# Side-chain replacements in a minibinder against a Streptomyces anti-sigma factor antagonist

The starting design was a 64-residue minibinder that laid a four-stranded sheet against a mostly helical surface of its target, an anti-sigma factor antagonist from Streptomyces.

Target sequence: MRRDEYVDDGPPELVPASRPHYERPSLRVHTRAGVTVAELHGEIDIQAVQALRPRLDTLTGDGVGALAVDLRPIRFLDCSGLALLVRAHRRVTERGGSWGLVCDHPLTLRILRITALTTVLGPAPTLEQALPAVRLPNGSGPAGE

Starting binder sequence: SDQEKINKSIEILAKLQGITPEEYRRKSVHIIIGRSVIFRFRNTIIQVVFNKKGEVVQVHRFEI

On the binder's first strand, V29, I31 and I33 covered a helical patch formed by target L107, R110, I111 and I114. On the second, I38 met target I111, while R40 hydrogen-bonded to the backbone of target T115. The third strand's I45 and Q47 and the fourth strand's F62 gathered around target C79.

Every structure and outcome described here came from prediction rather than measurement. Each mutant was made from the working design, meaning the best sequence up to that point, and compared with it.

## R to N at position 35

Binder R35 sat in a loop and only grazed target E13. With asparagine in place, predicted binding stayed about level, and the replacement was not kept. N35 had no lasting target contact, which suggested that any attraction between arginine and glutamate had contributed little.

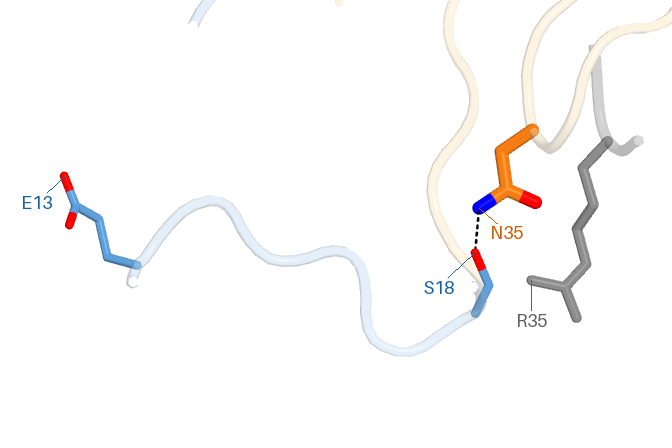
R to N at position 35, with the old side chain in gray, the new one in orange, and target E13 and S18 in blue. Here and below, any dashes link polar atoms that lie close in one sampled model; some don't hold up in repeat predictions, and the text doesn't count them.

## I to V at position 31

Binder I31, on the first strand, rested against target L107, R110, I111 and I114. The sequence containing valine was predicted to bind about as tightly, so isoleucine stayed. V31 touched only target I111 and I114, but a branched hydrophobic side chain one carbon smaller was apparently sufficient.

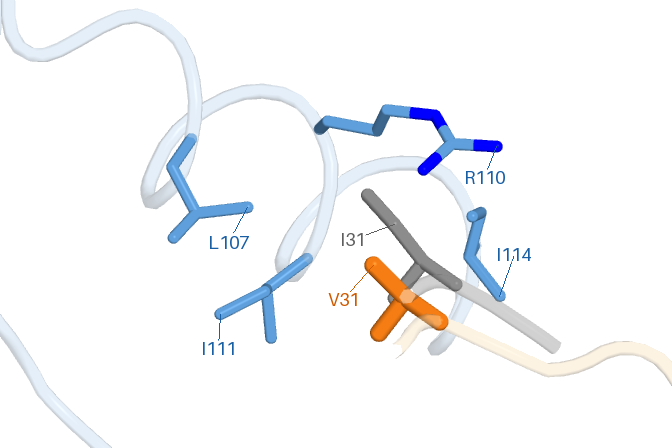
I to V at position 31, beside target L107, R110, I111 and I114.

## R to M at position 40

Binder R40, on the second strand, lay against target T115 and hydrogen-bonded to its backbone. With methionine, the mutant ranked below the working design in predicted binding and was set aside. It could not be placed reliably on the target. Methionine cannot donate a side-chain hydrogen bond, a plausible reason for the decline.

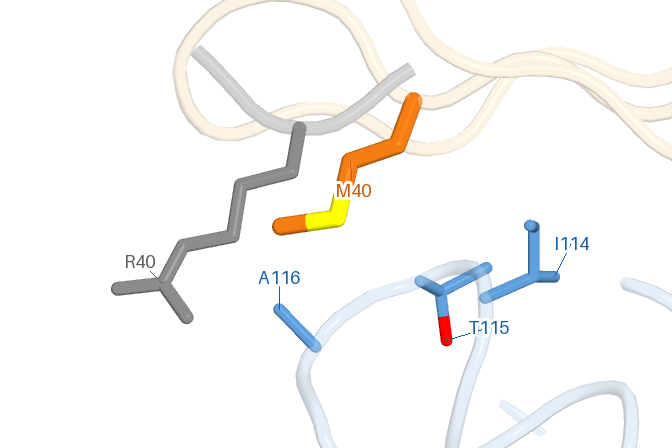
R to M at position 40, with target I114, T115 and A116.

## F to Y at position 62

Binder F62, on the fourth strand, pressed its ring against target C79, L82 and A83. Edited to carry tyrosine, the binder was expected to bind less strongly, and F62 was retained. The mutant's modelled placement was uncertain, but the added hydroxyl may have been costly to bury against this nonpolar patch.

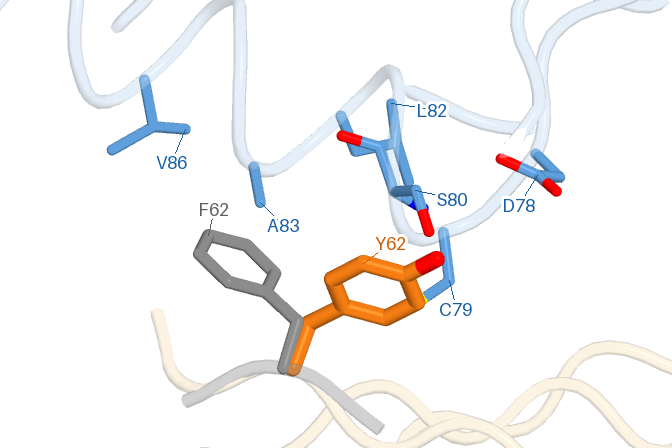
F to Y at position 62, with the mutant overlaid on the earlier design's pose near target C79, L82, A83 and V86.

## S to I at position 36

Binder S36, on the second strand, had no consistent contact with the target. With isoleucine in place, predicted binding rose sharply, and this mutant became the working design.

I36 packed against target L14 and F76, the binder shifted, and binder Q47 gained a hydrogen bond to target D78. Isoleucine probably reached hydrophobic surface that the small, polar serine had left unused, although the adjusted fit elsewhere may also have helped.

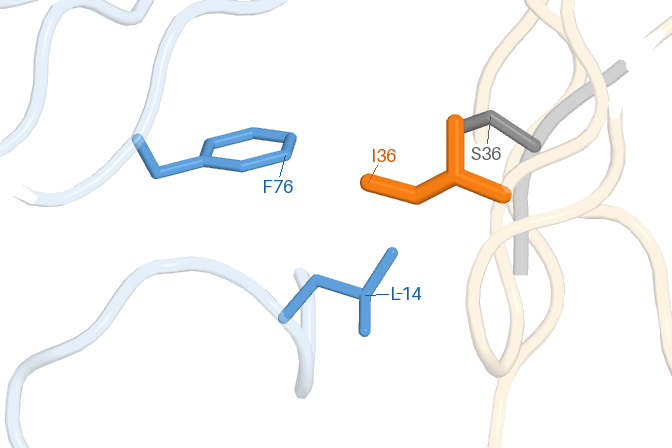
S to I at position 36, beside target L14 and F76.

## F to H at position 62

In the new working design, binder F62 touched target C79, L82, A83 and V86. The sequence containing histidine was predicted to bind far more loosely and was dropped. No dependable pose emerged. Histidine, like tyrosine, offered a ring with polar atoms, so both results suggested that this patch needed a nonpolar partner and that aromatic character alone was not enough.

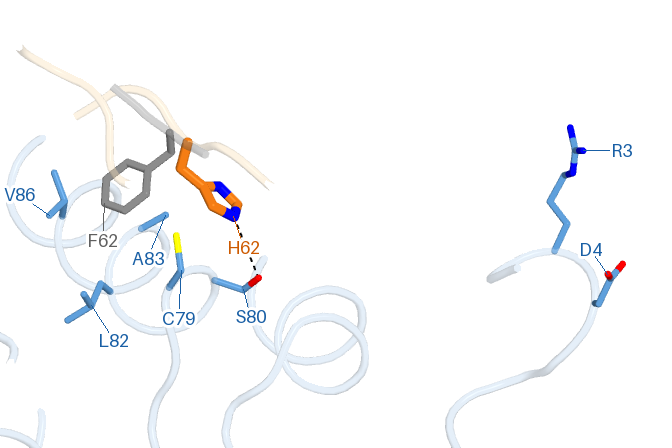
F to H at position 62, with target residues including C79, L82, A83 and V86.

## Q to N at position 47

Binder Q47, on the third strand, lay against target D78 and C79, hydrogen-bonding to the former and to the backbone of the latter. With asparagine, the mutant ranked far below the working design in predicted binding, so glutamine stayed. The new contacts could not be established. Asparagine carried the same amide on a shorter stem and may have fallen short of those partners.

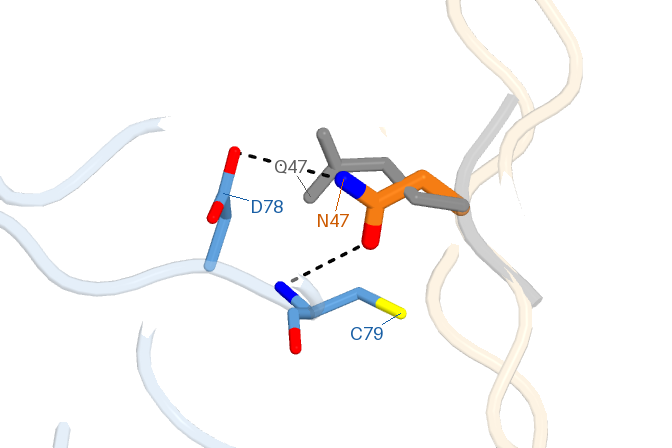
Q to N at position 47, with target D78 and C79.

## V to L at position 57

Binder V57, on the fourth strand, only brushed target V7. Once given leucine there, the binder was expected to bind less strongly, and the replacement was rejected. L57 made no regular target contact, the pose moved, and binder I64 lost its packing against target L117. The cost may therefore have been indirect, arising from how the sheet was seated.

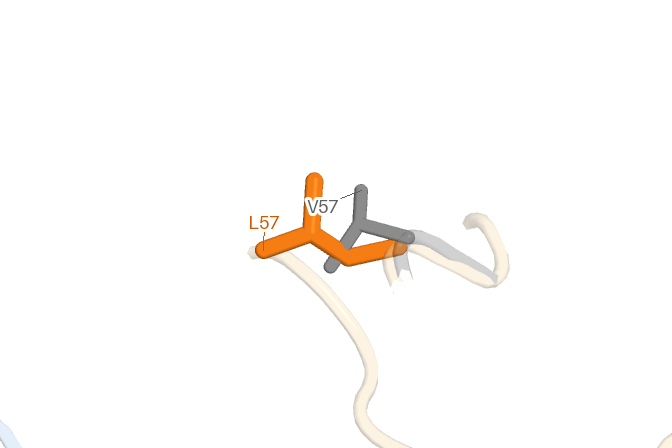
V to L at position 57, with the old binder overlaid on the new pose and no target residue near enough to draw.

## F to Y at position 50

Binder F50 lay on the third strand without a stable target contact. With tyrosine in place, computed binding stayed roughly level, and the working design was unchanged. Y50 did not engage the target either, which probably explained why a hydroxyl was tolerated better here than at position 62.

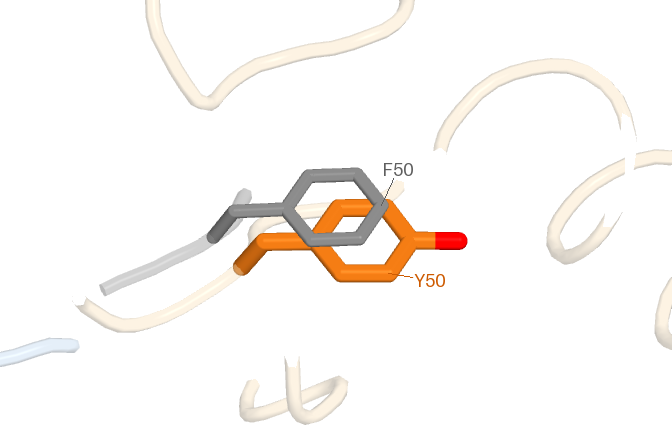
F to Y at position 50, with no target residue close enough to show.

## K to N at position 52

Binder K52 occupied a loop and had no regular partner on the target. The sequence containing asparagine was predicted to bind with much the same tightness and was not carried forward. N52 also lacked a partner, so the positive charge here seemed to matter little.

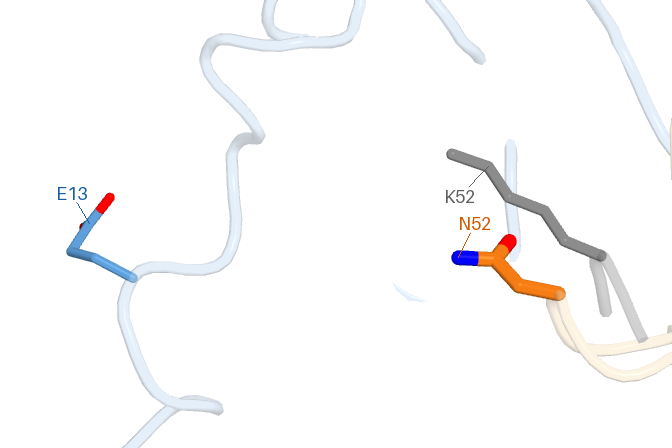
K to N at position 52, with target E13.

## V to R at position 29

Binder V29, on the first strand, leaned on target I114. With arginine, the mutant ranked above the working design in predicted binding and took its place, now carrying both I36 and R29.

R29 still packed against target I114, in a shifted pose. Arginine's hydrocarbon stem could stand in for valine while its tip offered hydrogen-bond donors, although the unchanged packing partner did not by itself explain the gain.

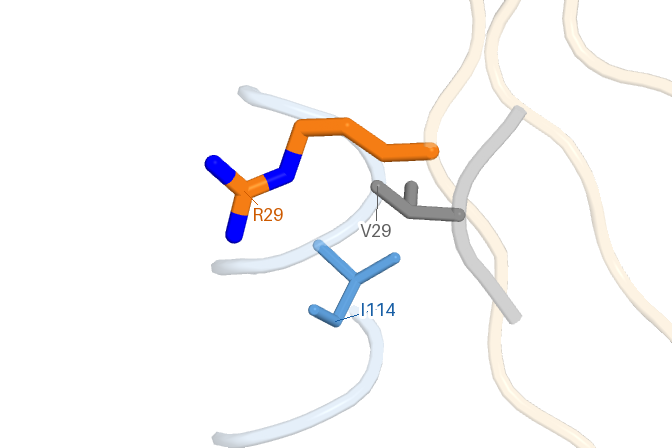
V to R at position 29, beside target I114.

## V to T at position 49

Binder V49, on the third strand, made no persistent contact with the target. Edited to carry threonine, the binder was expected to bind more strongly, and T49 joined I36 and R29 in the working design.

T49, similar in shape but more polar, also stayed out of steady contact. The pose shifted, and binder H60 moved its packing from target S80 to C79. The benefit may have been indirect, but the contacts gave no clear cause.

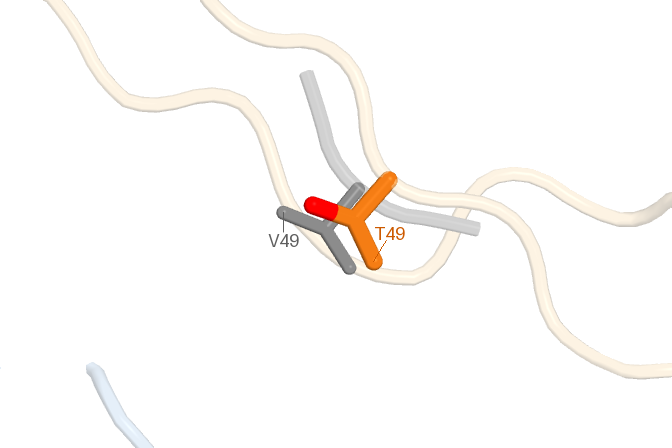
V to T at position 49, with no target residue within drawing range.

## H to F at position 60

Binder H60, on the fourth strand, now rested on target C79. With phenylalanine in place, predicted binding held about level, so histidine remained. In a shifted pose, F60 touched target I46, C79, S80 and A83. Binder I45 gained contact with target C79, while binder I38 lost target D78. These changes may have offset one another, since broader contact brought no clear advantage.

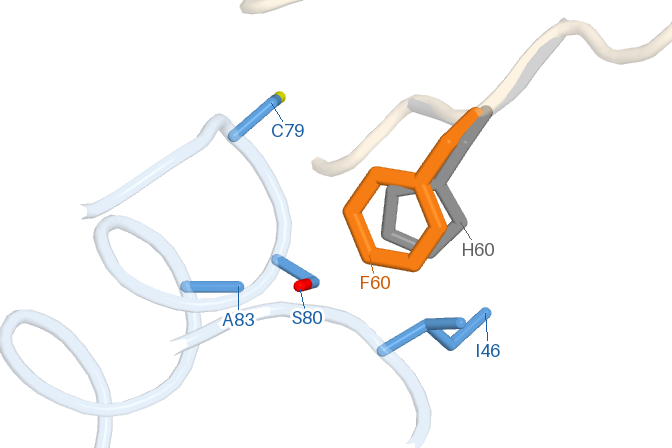
H to F at position 60, with the old binder overlaid on the new pose near target I46, C79, S80 and A83.

## I to W at position 38

Binder I38, on the second strand, lay against target D78 in the working design. The sequence containing tryptophan was predicted to bind much more loosely and was discarded.

W38 reached target D78, C79 and I111, and binder H60 picked up target S80 as the pose moved. However, binder I31, I33 and Q47 lost their packing against target I111, F76 and D78, respectively. The bulky ring probably pushed its neighbors out of position.

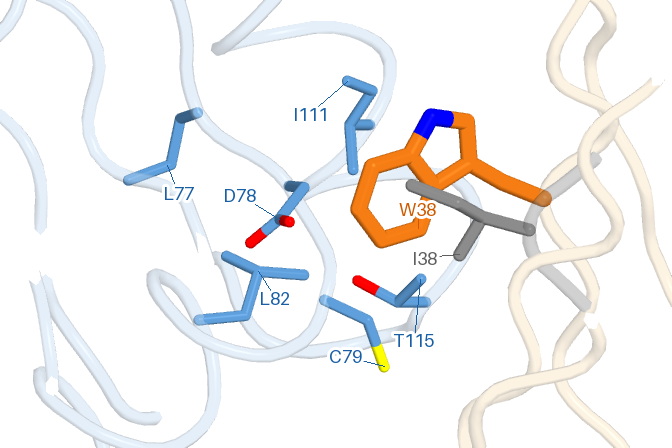
I to W at position 38, among target residues including D78, C79, L82 and I111.

## R to S at position 40

Binder R40 still packed against target T115 and bonded to its backbone. With serine, the mutant ranked below the working design in computed binding, and arginine was kept. S40 only skimmed target I114 and T115. Serine lacked reach and methionine had lacked a donor, suggesting that this position benefited from having both.

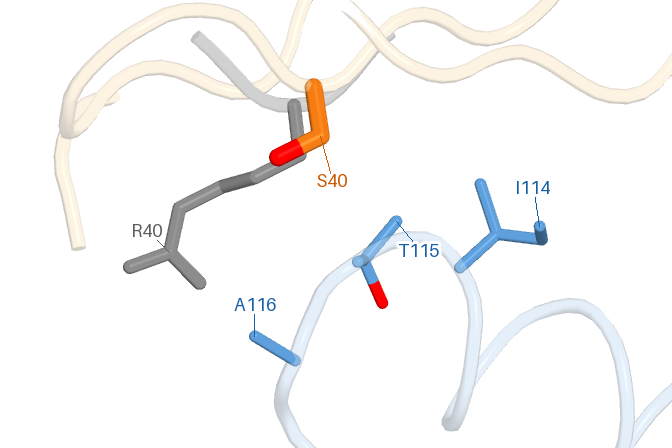
R to S at position 40, with target I114, T115 and A116.

## Q to S at position 58

Binder Q58, on the fourth strand, made only glancing contact with target I46. Given serine instead, the binder was expected to bind about as strongly, and the working design stood. S58 had no steady partner, and binder H60 lost its packing against target C79. Neither contact appeared essential.

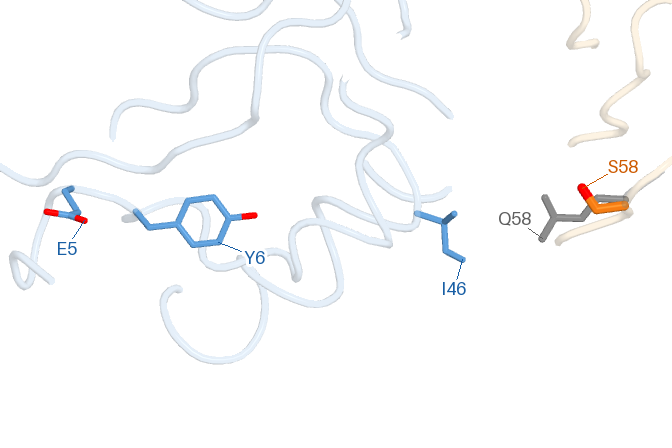
Q to S at position 58, with target E5, Y6 and I46.

## I to A at position 31

In the working design, binder I31 covered target R110, I111 and I114. With alanine in place, predicted binding fell steeply, and the mutant was rejected.

A31 kept target R110 and I114 but lost I111. As the pose shifted, binder I38 reached target I111 and binder F62 left target V86. Valine had retained the target I111 contact and been tolerated, so alanine was probably too small to fill this space.

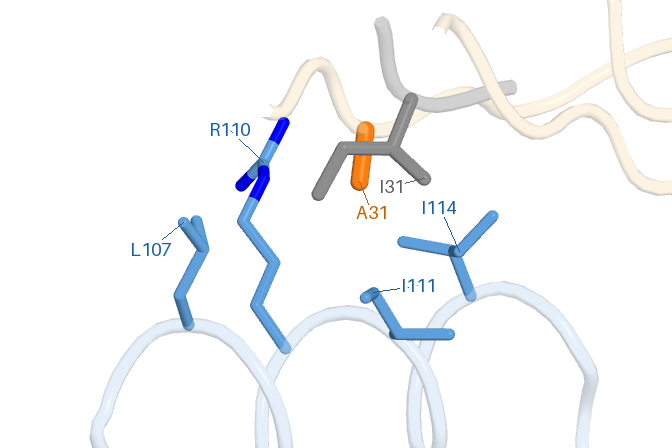
I to A at position 31, beside target L107, R110, I111 and I114.

## Q to I at position 47

Binder Q47 touched target D78 and C79 and still hydrogen-bonded to the latter's backbone. The sequence containing isoleucine was predicted to bind far more loosely, so Q47 remained. The mutant had no trustworthy pose. Isoleucine lacked the amide, and taken with the asparagine result, this suggested that both glutamine's polar end and its length mattered.

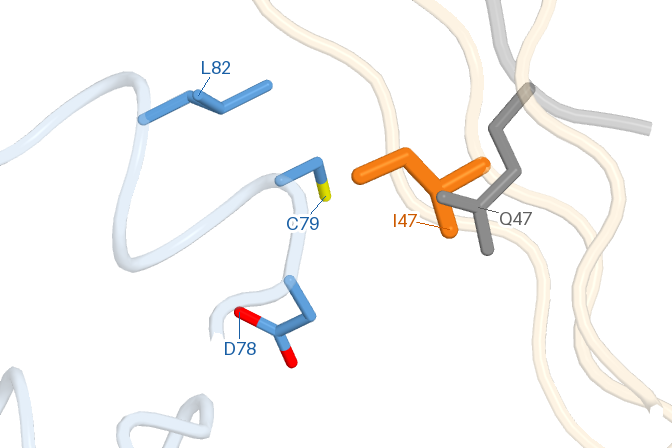
Q to I at position 47, with target D78, C79 and L82.

## I to S at position 31

Binder I31 supplied nonpolar packing against target R110, I111 and I114. With serine, the mutant ranked far below the working design in predicted binding and was not adopted.

S31 hydrogen-bonded to target R110 and touched I114 but lost I111, which binder I38 contacted in the shifted pose. Binder I33, I38 and F62 lost target F76, D78 and V86, respectively. The new hydrogen bond apparently could not make up for the missing hydrophobic bulk.

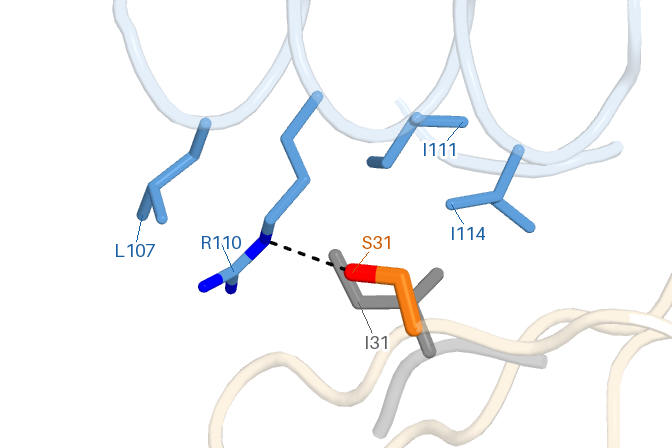
I to S at position 31, beside target L107, R110, I111 and I114.

## The resulting design

The best design overall combined S to I at position 36, V to R at position 29 and V to T at position 49. It ranked far above the start in predicted binding. In its confidently modelled interface, binder R29 also hydrogen-bonded to the backbone of target I114, and binder I36 retained contact with target F76, though no longer with L14.

Final binder sequence: SDQEKINKSIEILAKLQGITPEEYRRKSRHIIIGRIVIFRFRNTIIQVTFNKKGEVVQVHRFEI

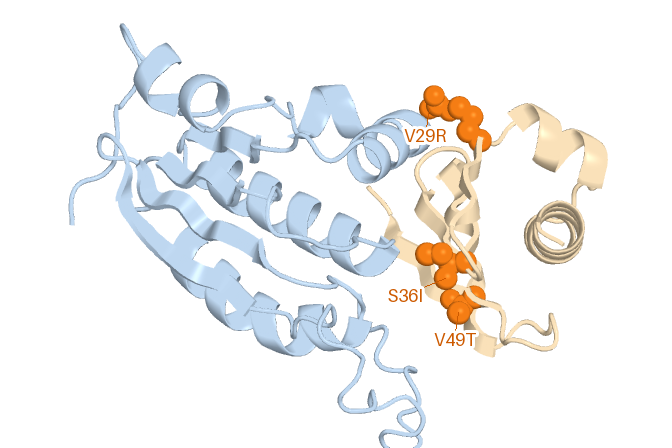
The whole final complex, with the target in pale blue, the binder in pale orange and the side chains that differ from the start as orange spheres.

## What this target wanted from a binder

The predictions favored a sheet with well-fitted nonpolar side chains: isoleucine or valine at position 31 against target I111 and I114, isoleucine at 36 against target F76, and phenylalanine at 62 against target C79, L82, A83 and V86. Binder I33, I45 and I64 added packing but were never varied.

They also favored long polar side chains that reached the target's backbone: glutamine at 47 for target C79, arginine at 40 for target T115, and arginine at 29 for target I114. Threonine was preferred to valine at 49 for unclear reasons, while the replacements tried at 35, 50, 52, 58 and 60 made little difference.

The choices to avoid, according to the predictions, were very small side chains at 31, polar rings at 62, tryptophan at 38, leucine at 57, and side chains at 40 or 47 that gave up either reach or hydrogen bonding.